Substitutions in a minibinder against translation initiation factor IF-3

The starting design was a 75-residue, three-helix minibinder modelled against translation initiation factor IF-3, with all three helices touching the target. All structures and effects on binding described here are predictions, not measurements, and may be mistaken.

Target sequence: MRIGVIISDEPRINDEIRVSQVRLIGPNGEQVGVIATSVALNLAKEANLDLVEVAPNAKPPVAKLIDYGKFKYNEKVKQREARRNQSTAEIKEIRFRLKIDDHDFEVKKGHVERFLNGGDKVKVTIMLRGREQSRPIGGVELLQRLADEVAESGSIESSPKQEGRNIIMTLAPKGKKVHTQSEQRRRGAESRAERQARQAARLAAKQEAKAQEAEAAKAVVSEATETSETKK

Starting binder sequence: SSFLTEAEKLRRRRELLPIALFMIMHLAEMKEEGASSEEIERVFNEYMDFMKRKGYPVTRKYRRTLVKALKLILQ

Structure prediction before any mutation:
């Protein structure tokens, strides 16, 4: 008899799962299908996640890749937040082509960040053309790059999945955590100038590296790096 | 500058998981659509080459894990 009425309050995890095959669900809801339990366990270990048997009575049992301790904590937080705030968040859509250049990527990333910081979910669509449809992996990498670069503003709600000739990912905002009001004031004033200076420095560094490949060792002697490193 | 910190290594391993899962789903779909074993193996190798080219940490153990997944799909 179960203790609570909830499904196994203590589901089998990791090596407690004895069946040879499971229906695997990835950490972002990926419907992977039936795979060997040993494969699922190794994937979990490599990603520092747990394999959790969420439906033991299915055939084969269903298991999910999650951080189980973090999952239980987040369920308590999400339940509390749902009671306080009935979500009215909108879903914004932004589309990328696979062959987006760095400038256009940065522009669209800025839009994604702005929507996430405003509390909206963002549906990111990679549009594939021709042969790209048979080799979608570049689109997955592009979506991961975007998710990583906006990780402070949002997290993956739905992992990349191919739908027709598109690859689609959904990002959810990280909510309304505002801990430092003074950082917001300071950041507002300086982040624009910092961003512009950083981009200019990056461009200058790229031009220098290209022009002076053989001179790179001697450019190090020019010690552009030796000043102003100490603060903080 | 080719060194990766412990945190960067974990991040790269976590980035690898969604790619690996996407590959598995794609190969399984190819099998269900009637693709030959040779076609599926070629696409598997393209994913492995892509991961390597992009610097993802595909260890020998990780590769063996993915090969085992491929073999189950090809059955």

The binder's first helix bridged two target surfaces. Its Leu17 sat among target Pro27, Leu43, Ala47 and Leu65, and its Leu21, Ile24 and Met25 gathered around target Val32. Its Phe22 reached the other surface, between target Pro136, Val140, Ile167 and the stretch from Pro160 to Gln162. In the second helix, binder Tyr47 and Phe50 covered target Ile137, while binder Glu46 and Lys54 formed salt bridges with target Arg135 and Glu141, respectively. The third helix lay along target Ile35, Val39, Asn42 and Leu43. Each design was compared with the parent sequence, meaning the best found up to that point.

With R11E + K54F, computed binding went down sharply. Binder position 11 had no lasting contact with the target before or after. Phe54 gave up the lysine's salt bridge to target Glu141 and found no replacement, and binder Leu21 and Ile24 lost contact with target Glu30 and Val32, respectively. An aromatic ring left without a partner may have contributed, but the two effects could not be separated.

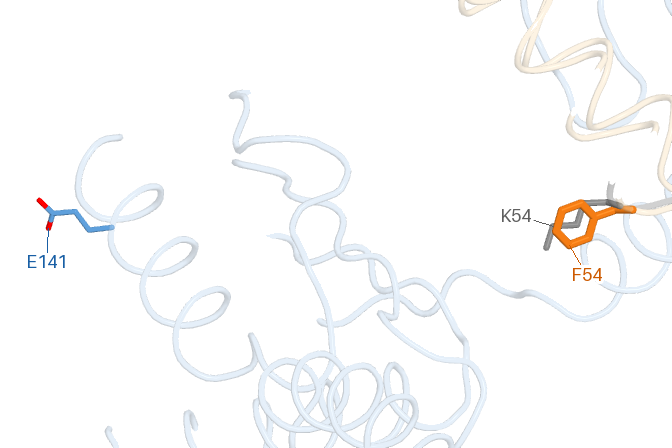
K54F near target Glu141, with the old side chain in gray, the new one in orange and target residues in blue. Dashes in these pictures mark polar contacts in a single prediction; the text counts only contacts that most of the models share.

F50L + K54F was predicted to impair binding. Here binder Phe54 lay against target Glu141, Gln144, Arg145 and Asp148, though the salt bridge was again gone. The smaller Leu50 still reached target Ile137 and Glu141 but no longer Gly138. Reduced coverage of that helix was a possible cause, although new contacts elsewhere left the result only partly explained.

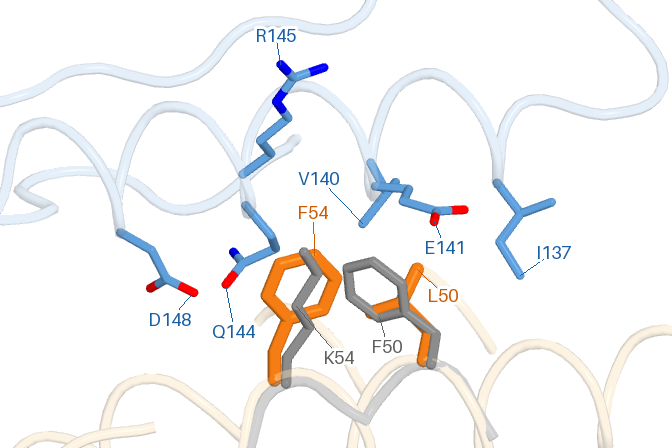
F50L + K54F beside target Ile137, Glu141, Gln144 and Arg145, with the old binder laid onto the new pose.

Computed binding went up with R11E + P18G. Binder Pro18 had rested against target Gln144, whereas Gly18 only grazed target Ser159, and Glu11 came just within reach of Ser155. The gains lay elsewhere: binder Arg14 met target Leu49, Glu15 met Ile156, and Phe50 moved from Ile137 to Gln144. Removing a proline, which lacks the backbone hydrogen needed for helical hydrogen bonding, may have let the first helix settle differently, but neither substitution was tested alone. Both were carried forward in the new parent sequence.

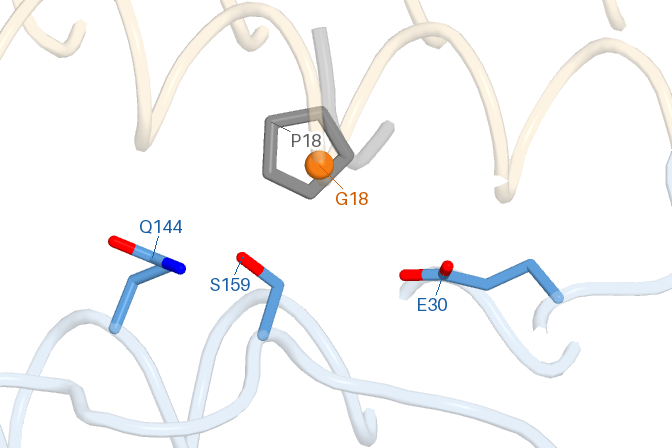
P18G with target Glu30, Gln144 and Ser159.

L66M + L72V left computed binding about the same. Binder Met66 made fuller contact with target Leu43 than the leucine had, while neighbouring Thr65 lost its own contact there. The shorter Val72 withdrew from target Ile35 and only brushed Val34. These changes in the third helix may have offset each other, and neither was kept.

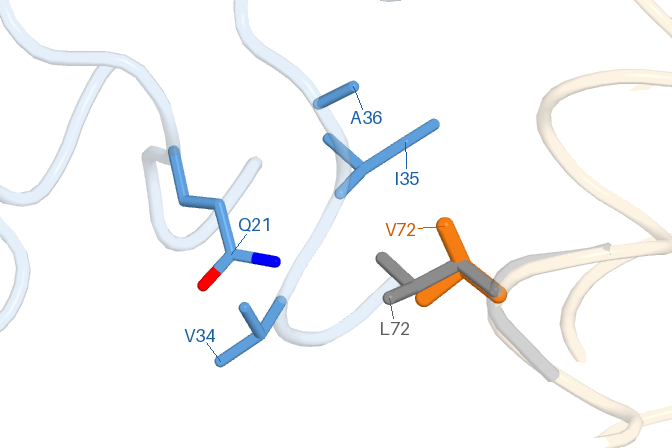
L72V near target Val34, Ile35 and Ala36.

For Y47R + F50N, computed binding went down. Binder Tyr47 had covered target Ile137, and Phe50 had lain against target Glu141 and Gln144. Neither polar replacement held on to the target, the binder changed position, and its Leu17 lost target Leu65. The two rings probably provided a broad packing surface that arginine and asparagine could not reproduce.

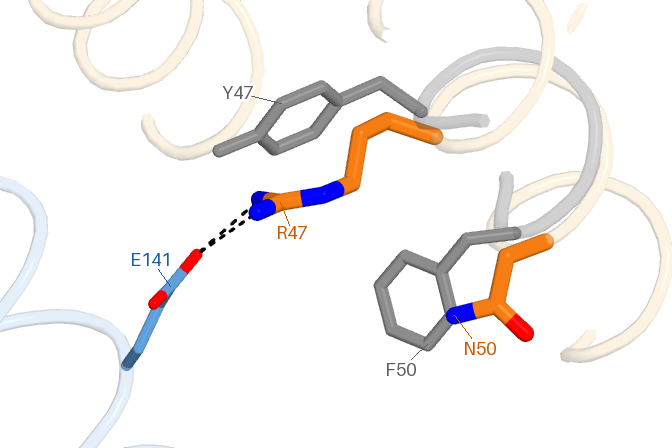
Y47R + F50N and target Glu141, with the old binder laid onto the new pose.

The more conservative pair F50Y + T65S was also predicted to impair binding. Binder Tyr50 touched target Ile137 and Glu141 but left Gln144, as did binder Ile19. Ser65 preserved the hydrogen bond to target Asn42 but, lacking threonine's methyl group, no longer nestled against Asn42 and Leu43. Either that thinner packing or the added hydroxyl at position 50 could have been responsible.

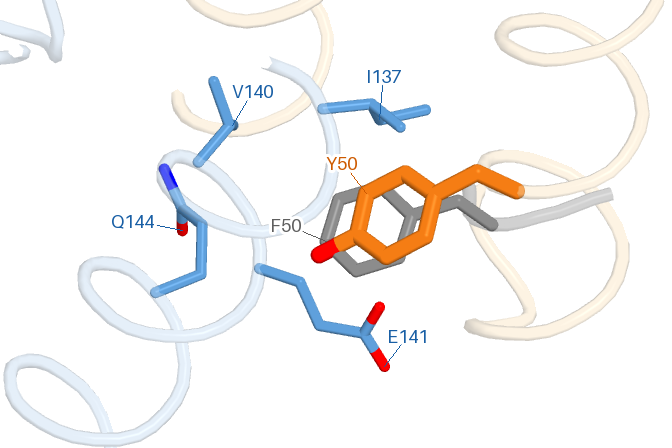
F50Y among target Ile137, Val140, Glu141 and Gln144.

H26Q + K54F was predicted to improve binding. Binder Gln26 kept the histidine's contact with target Pro136. Lys54, which in this parent formed a salt bridge with target Asp148, gave way to a ring lying against target Gln144 and Arg145, and binder Phe50 gained target Ile137 and Val140. Long polar side chains have carbon stems that can support an aromatic ring, so the two phenylalanines plausibly covered this helix together. K54F had earlier appeared in two designs with lower computed binding, suggesting that its value depended on the surrounding sequence or that H26Q contributed. Both substitutions joined the parent sequence.

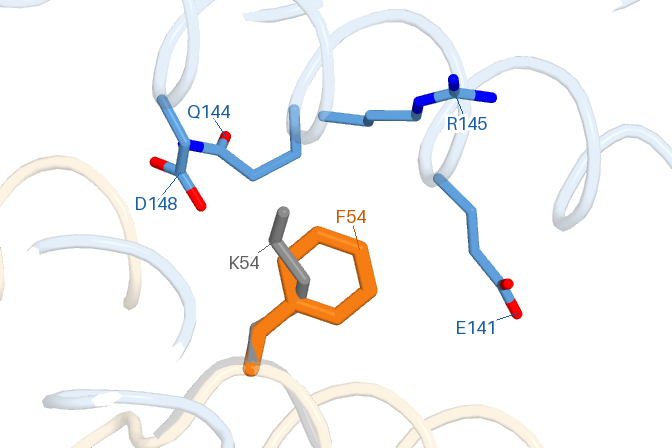
K54F beside target Glu141, Gln144, Arg145 and Asp148, with the old binder laid onto the new pose.

L17F + L21M brought computed binding down steeply. Binder Phe17 touched the same pocket of target Pro27, Leu43, Ala47 and Leu65, and Met21 still met target Val32. Further along the helix, however, binder Ile24 lost target Val32 and Met25 lost Gln31. A ring too bulky for the pocket may have propped the helix away, though the methionine could have shared in the effect.

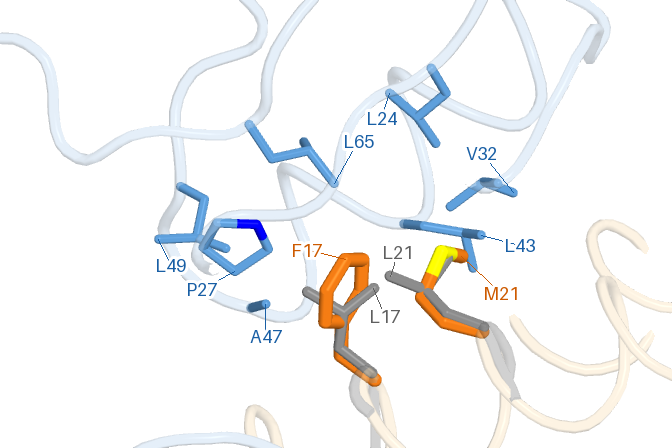
L17F + L21M with target Pro27, Val32, Leu43, Ala47 and Leu65.

With F22M + I24F, computed binding went down. Binder Met22 retained target Val140, Pro160, Gln162 and Ile167 but lost Pro136 and Lys161. Phe24 made only glancing contact with target Val32, where isoleucine had fitted closely. A slender methionine probably filled the pocket less completely than a flat ring, and extra bulk at position 24 added no contact.

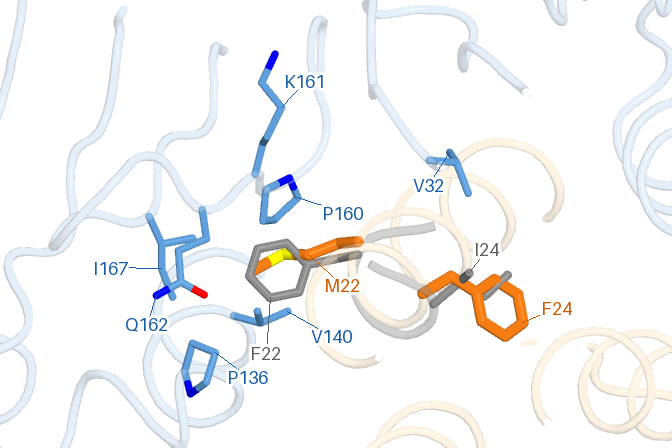
F22M + I24F with target Val32, Pro136, Val140, Pro160 and Ile167.

Computed binding was essentially unchanged by L21I + Q26N. Binder Ile21 kept target Val32 and added Glu30, while Asn26 stayed against target Pro136. Both positions appeared to tolerate a close chemical relative, and the parent sequence was retained.

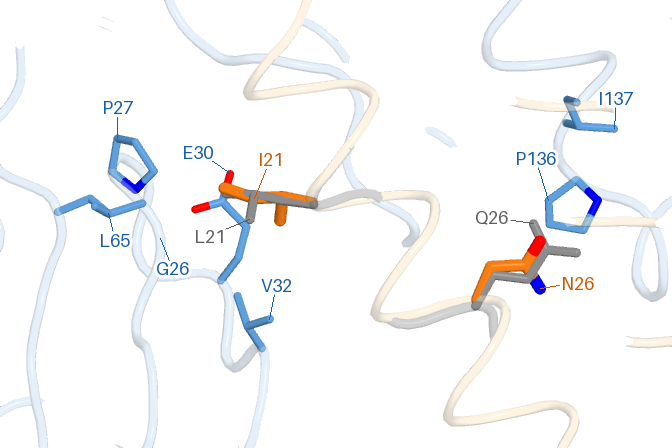
L21I + Q26N near target Glu30, Val32 and Pro136.

R12Y + L72A was predicted to impair binding. Binder Arg12 had formed a salt bridge with target Asp148, which the uncharged tyrosine could not maintain. Ala72 was too short to reach target Ile35. Since valine at position 72 had been tolerated in another pairing, the lost salt bridge was a plausible cause, although alanine removed still more hydrophobic surface.

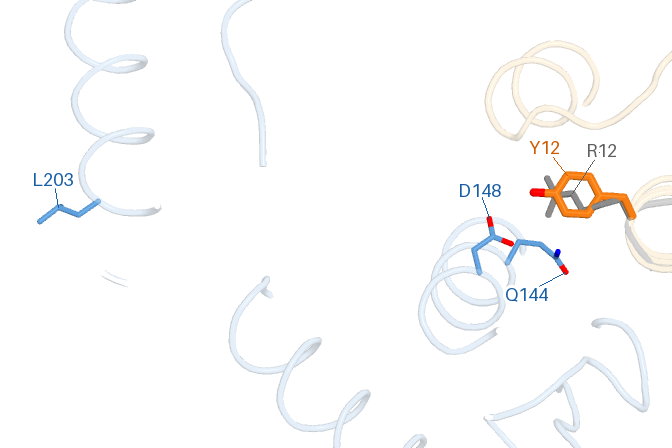
R12Y with target Gln144, Asp148 and Leu203.

Computed binding went down by a large margin with L4E + R53M. Binder position 4 stayed clear of the target in both forms, while Met53 lost the arginine's salt bridge to target Glu141. The binder moved, also breaking the bridge from its Arg12 to target Asp148. Removing a positive charge and adding a negative one may have been unfavorable beside these acidic target residues.

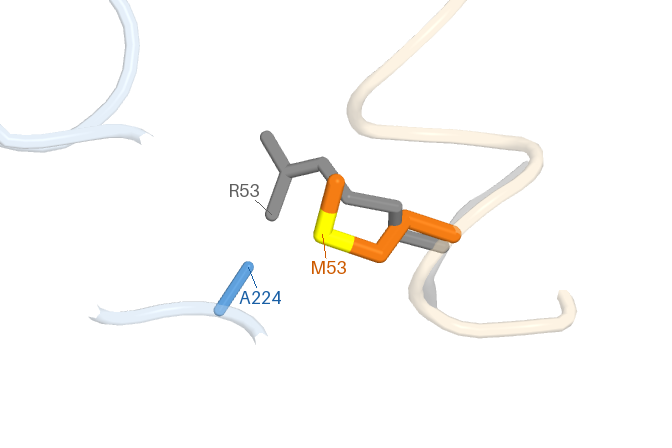
R53M and target Ala224, with the old binder laid onto the new pose.

L4R + R14K had no clear effect on computed binding. Binder position 4 again made no stable contact. Arg14 had hydrogen-bonded to the backbone of target Ala47 and Asn48 and leaned on Ala47 and Leu49, whereas Lys14 formed a salt bridge with target Asp67. Binder Arg13 also gained a bridge to target Glu46. One set of interactions apparently compensated for the other, and the pair was not adopted.

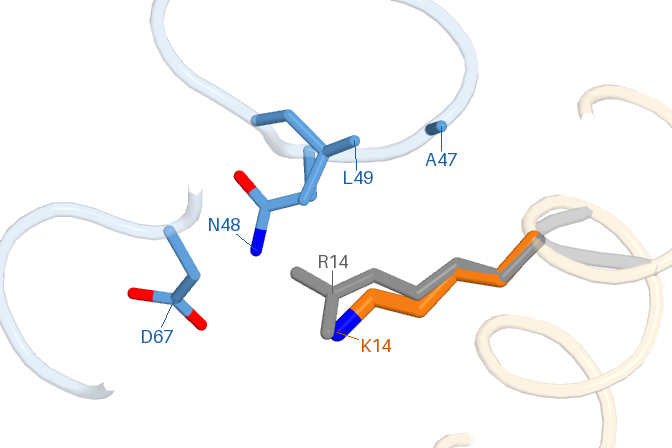
R14K among target Ala47, Asn48, Leu49 and Asp67.

F3E + Q26E was predicted to impair binding. Binder position 3 remained away from the target, and Glu26 touched target Pro136 just as glutamine had, so the contacts did not explain the decline. Both substitutions added negative charge, and Glu26 gained no salt bridge to offset any cost of burying it.

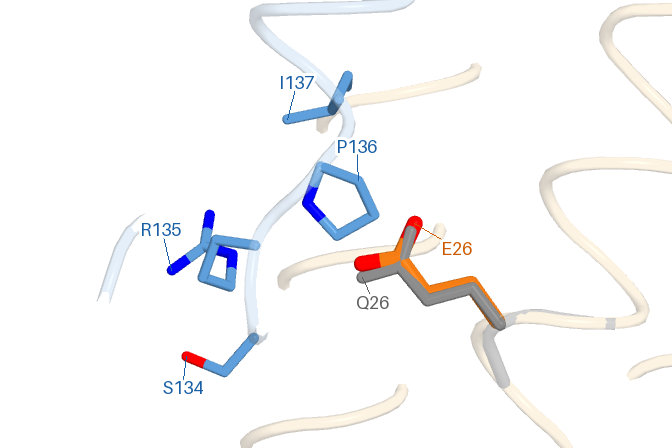
Q26E beside target Ser134, Arg135, Pro136 and Ile137.

Y47G + K52D sent computed binding far down. Binder Gly47 lost the tyrosine's contact with target Ile137, while position 52 engaged the target neither before nor after. The binder was displaced, and its Arg12 and Glu15 parted from target Asp148 and Ile156, respectively. Glycine both removed the ring and could have loosened the second helix, though the charge reversal may also have mattered.

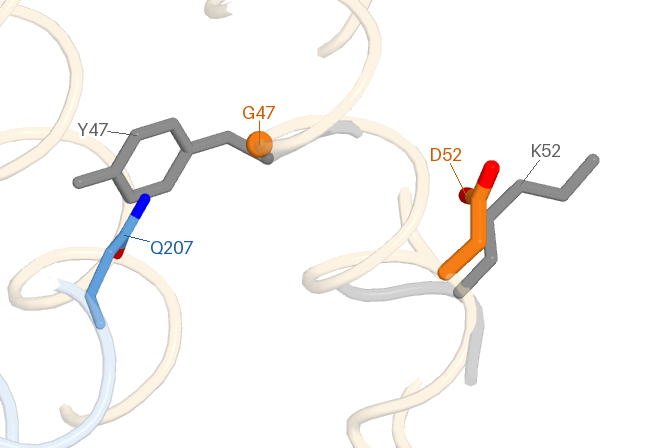
Y47G + K52D and target Gln207, with the old binder laid onto the new pose.

With F22I + R53S, computed binding went down. Binder Ile22 reached target Val140, Pro160 and Lys161 but not Pro136, Gln162 or Ile167. Ser53 could not keep the salt bridge to target Glu141, and binder Phe54 lost target Arg145. The result was consistent with a need for a large ring at position 22, a positive charge at position 53, or both.

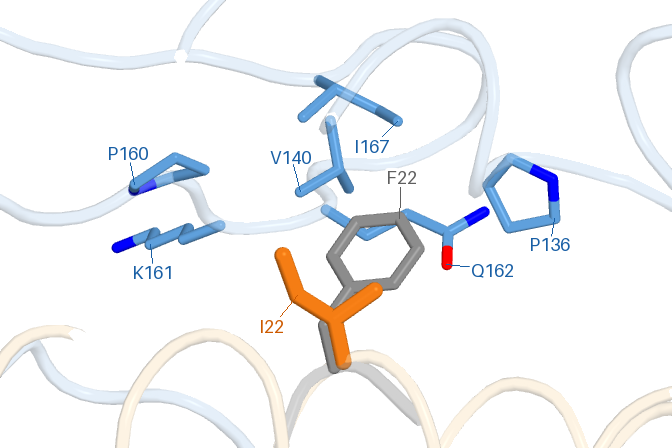
F22I among target Pro136, Val140, Pro160, Gln162 and Ile167.

F3L + L66K was predicted to impair binding severely. Binder position 3 still had no target partner. Lys66 exchanged the leucine's faint contact with target Leu43 for a salt bridge to target Glu46, but binder Tyr62 lost target Leu43, Thr65 lost Val39, and Arg12 lost Asp148. Because methionine at position 66 had been tolerated, a charge there may have disturbed hydrophobic packing by more than the new bridge repaid.

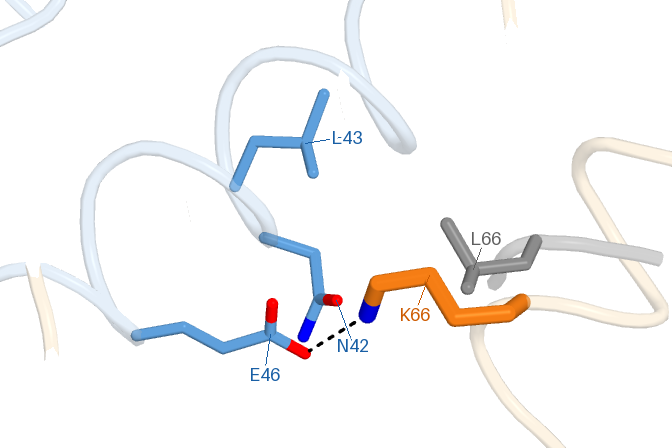
L66K with target Asn42, Leu43 and Glu46.

Computed binding went down with L10V + F50N. Binder position 10 touched the target only lightly, near Asn48, with either side chain. Asn50 lost the ring's entire footprint on target Ile137, Val140, Glu141 and Gln144, and the binder shifted, as it had in the other design containing F50N. That repetition pointed to position 50 as the likelier cause.

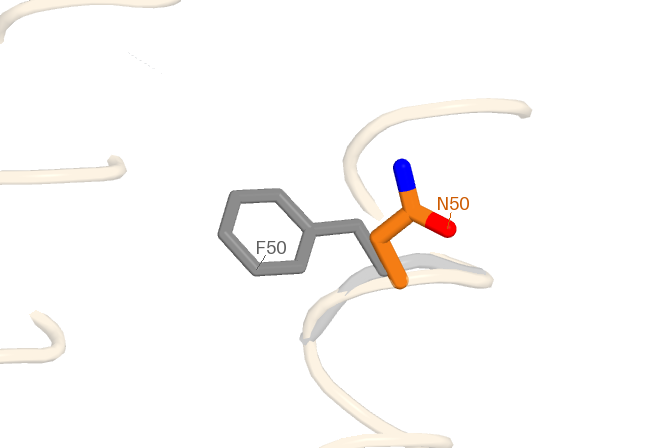
F50N, with the old binder laid onto the new pose and no target residue close enough to be drawn.

The best design overall carried R11E + P18G + H26Q + K54F. Its computed binding was far above that of the starting design, and its interface was predicted with confidence.

Best binder sequence: SSFLTEAEKLERRRELLGIALFMIMQLAEMKEEGASSEEIERVFNEYMDFMKRFGYPVTRKYRRTLVKALKLILQ

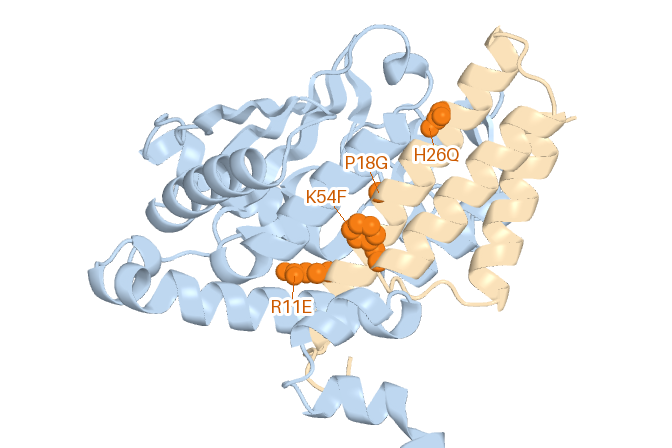
The whole final complex, with the target in pale blue, the binder in pale orange and the side chains that differ from the start as orange spheres.

Taken together, the predictions favored a binder that spanned both target surfaces with closely fitted hydrophobic side chains, although paired substitutions made every single-position preference an inference. On the binder, they favored leucine at 17 in the pocket by target Leu43 and Leu65, branched aliphatic residues at 21 and 24 against target Val32, and phenylalanine at 22 between target Pro136 and Ile167. Binder Tyr47 and Phe50 carried the contact with the target helix around Ile137, extended by Phe54 in the presence of Glu11, Gly18 and Gln26. Binder Arg12 and Arg53 suited target Asp148 and Glu141, while position 14 accepted either arginine or lysine and position 26 either neutral amide. In the third helix, the predictions favored threonine at 65 against target Asn42 and a nonpolar residue at 66. They argued against shrinking the rings at 22, 47 and 50, enlarging positions 17 and 24, removing the arginines at 12 and 53, placing an acid at 26, or gaining a salt bridge at 66 at the expense of the surrounding packing.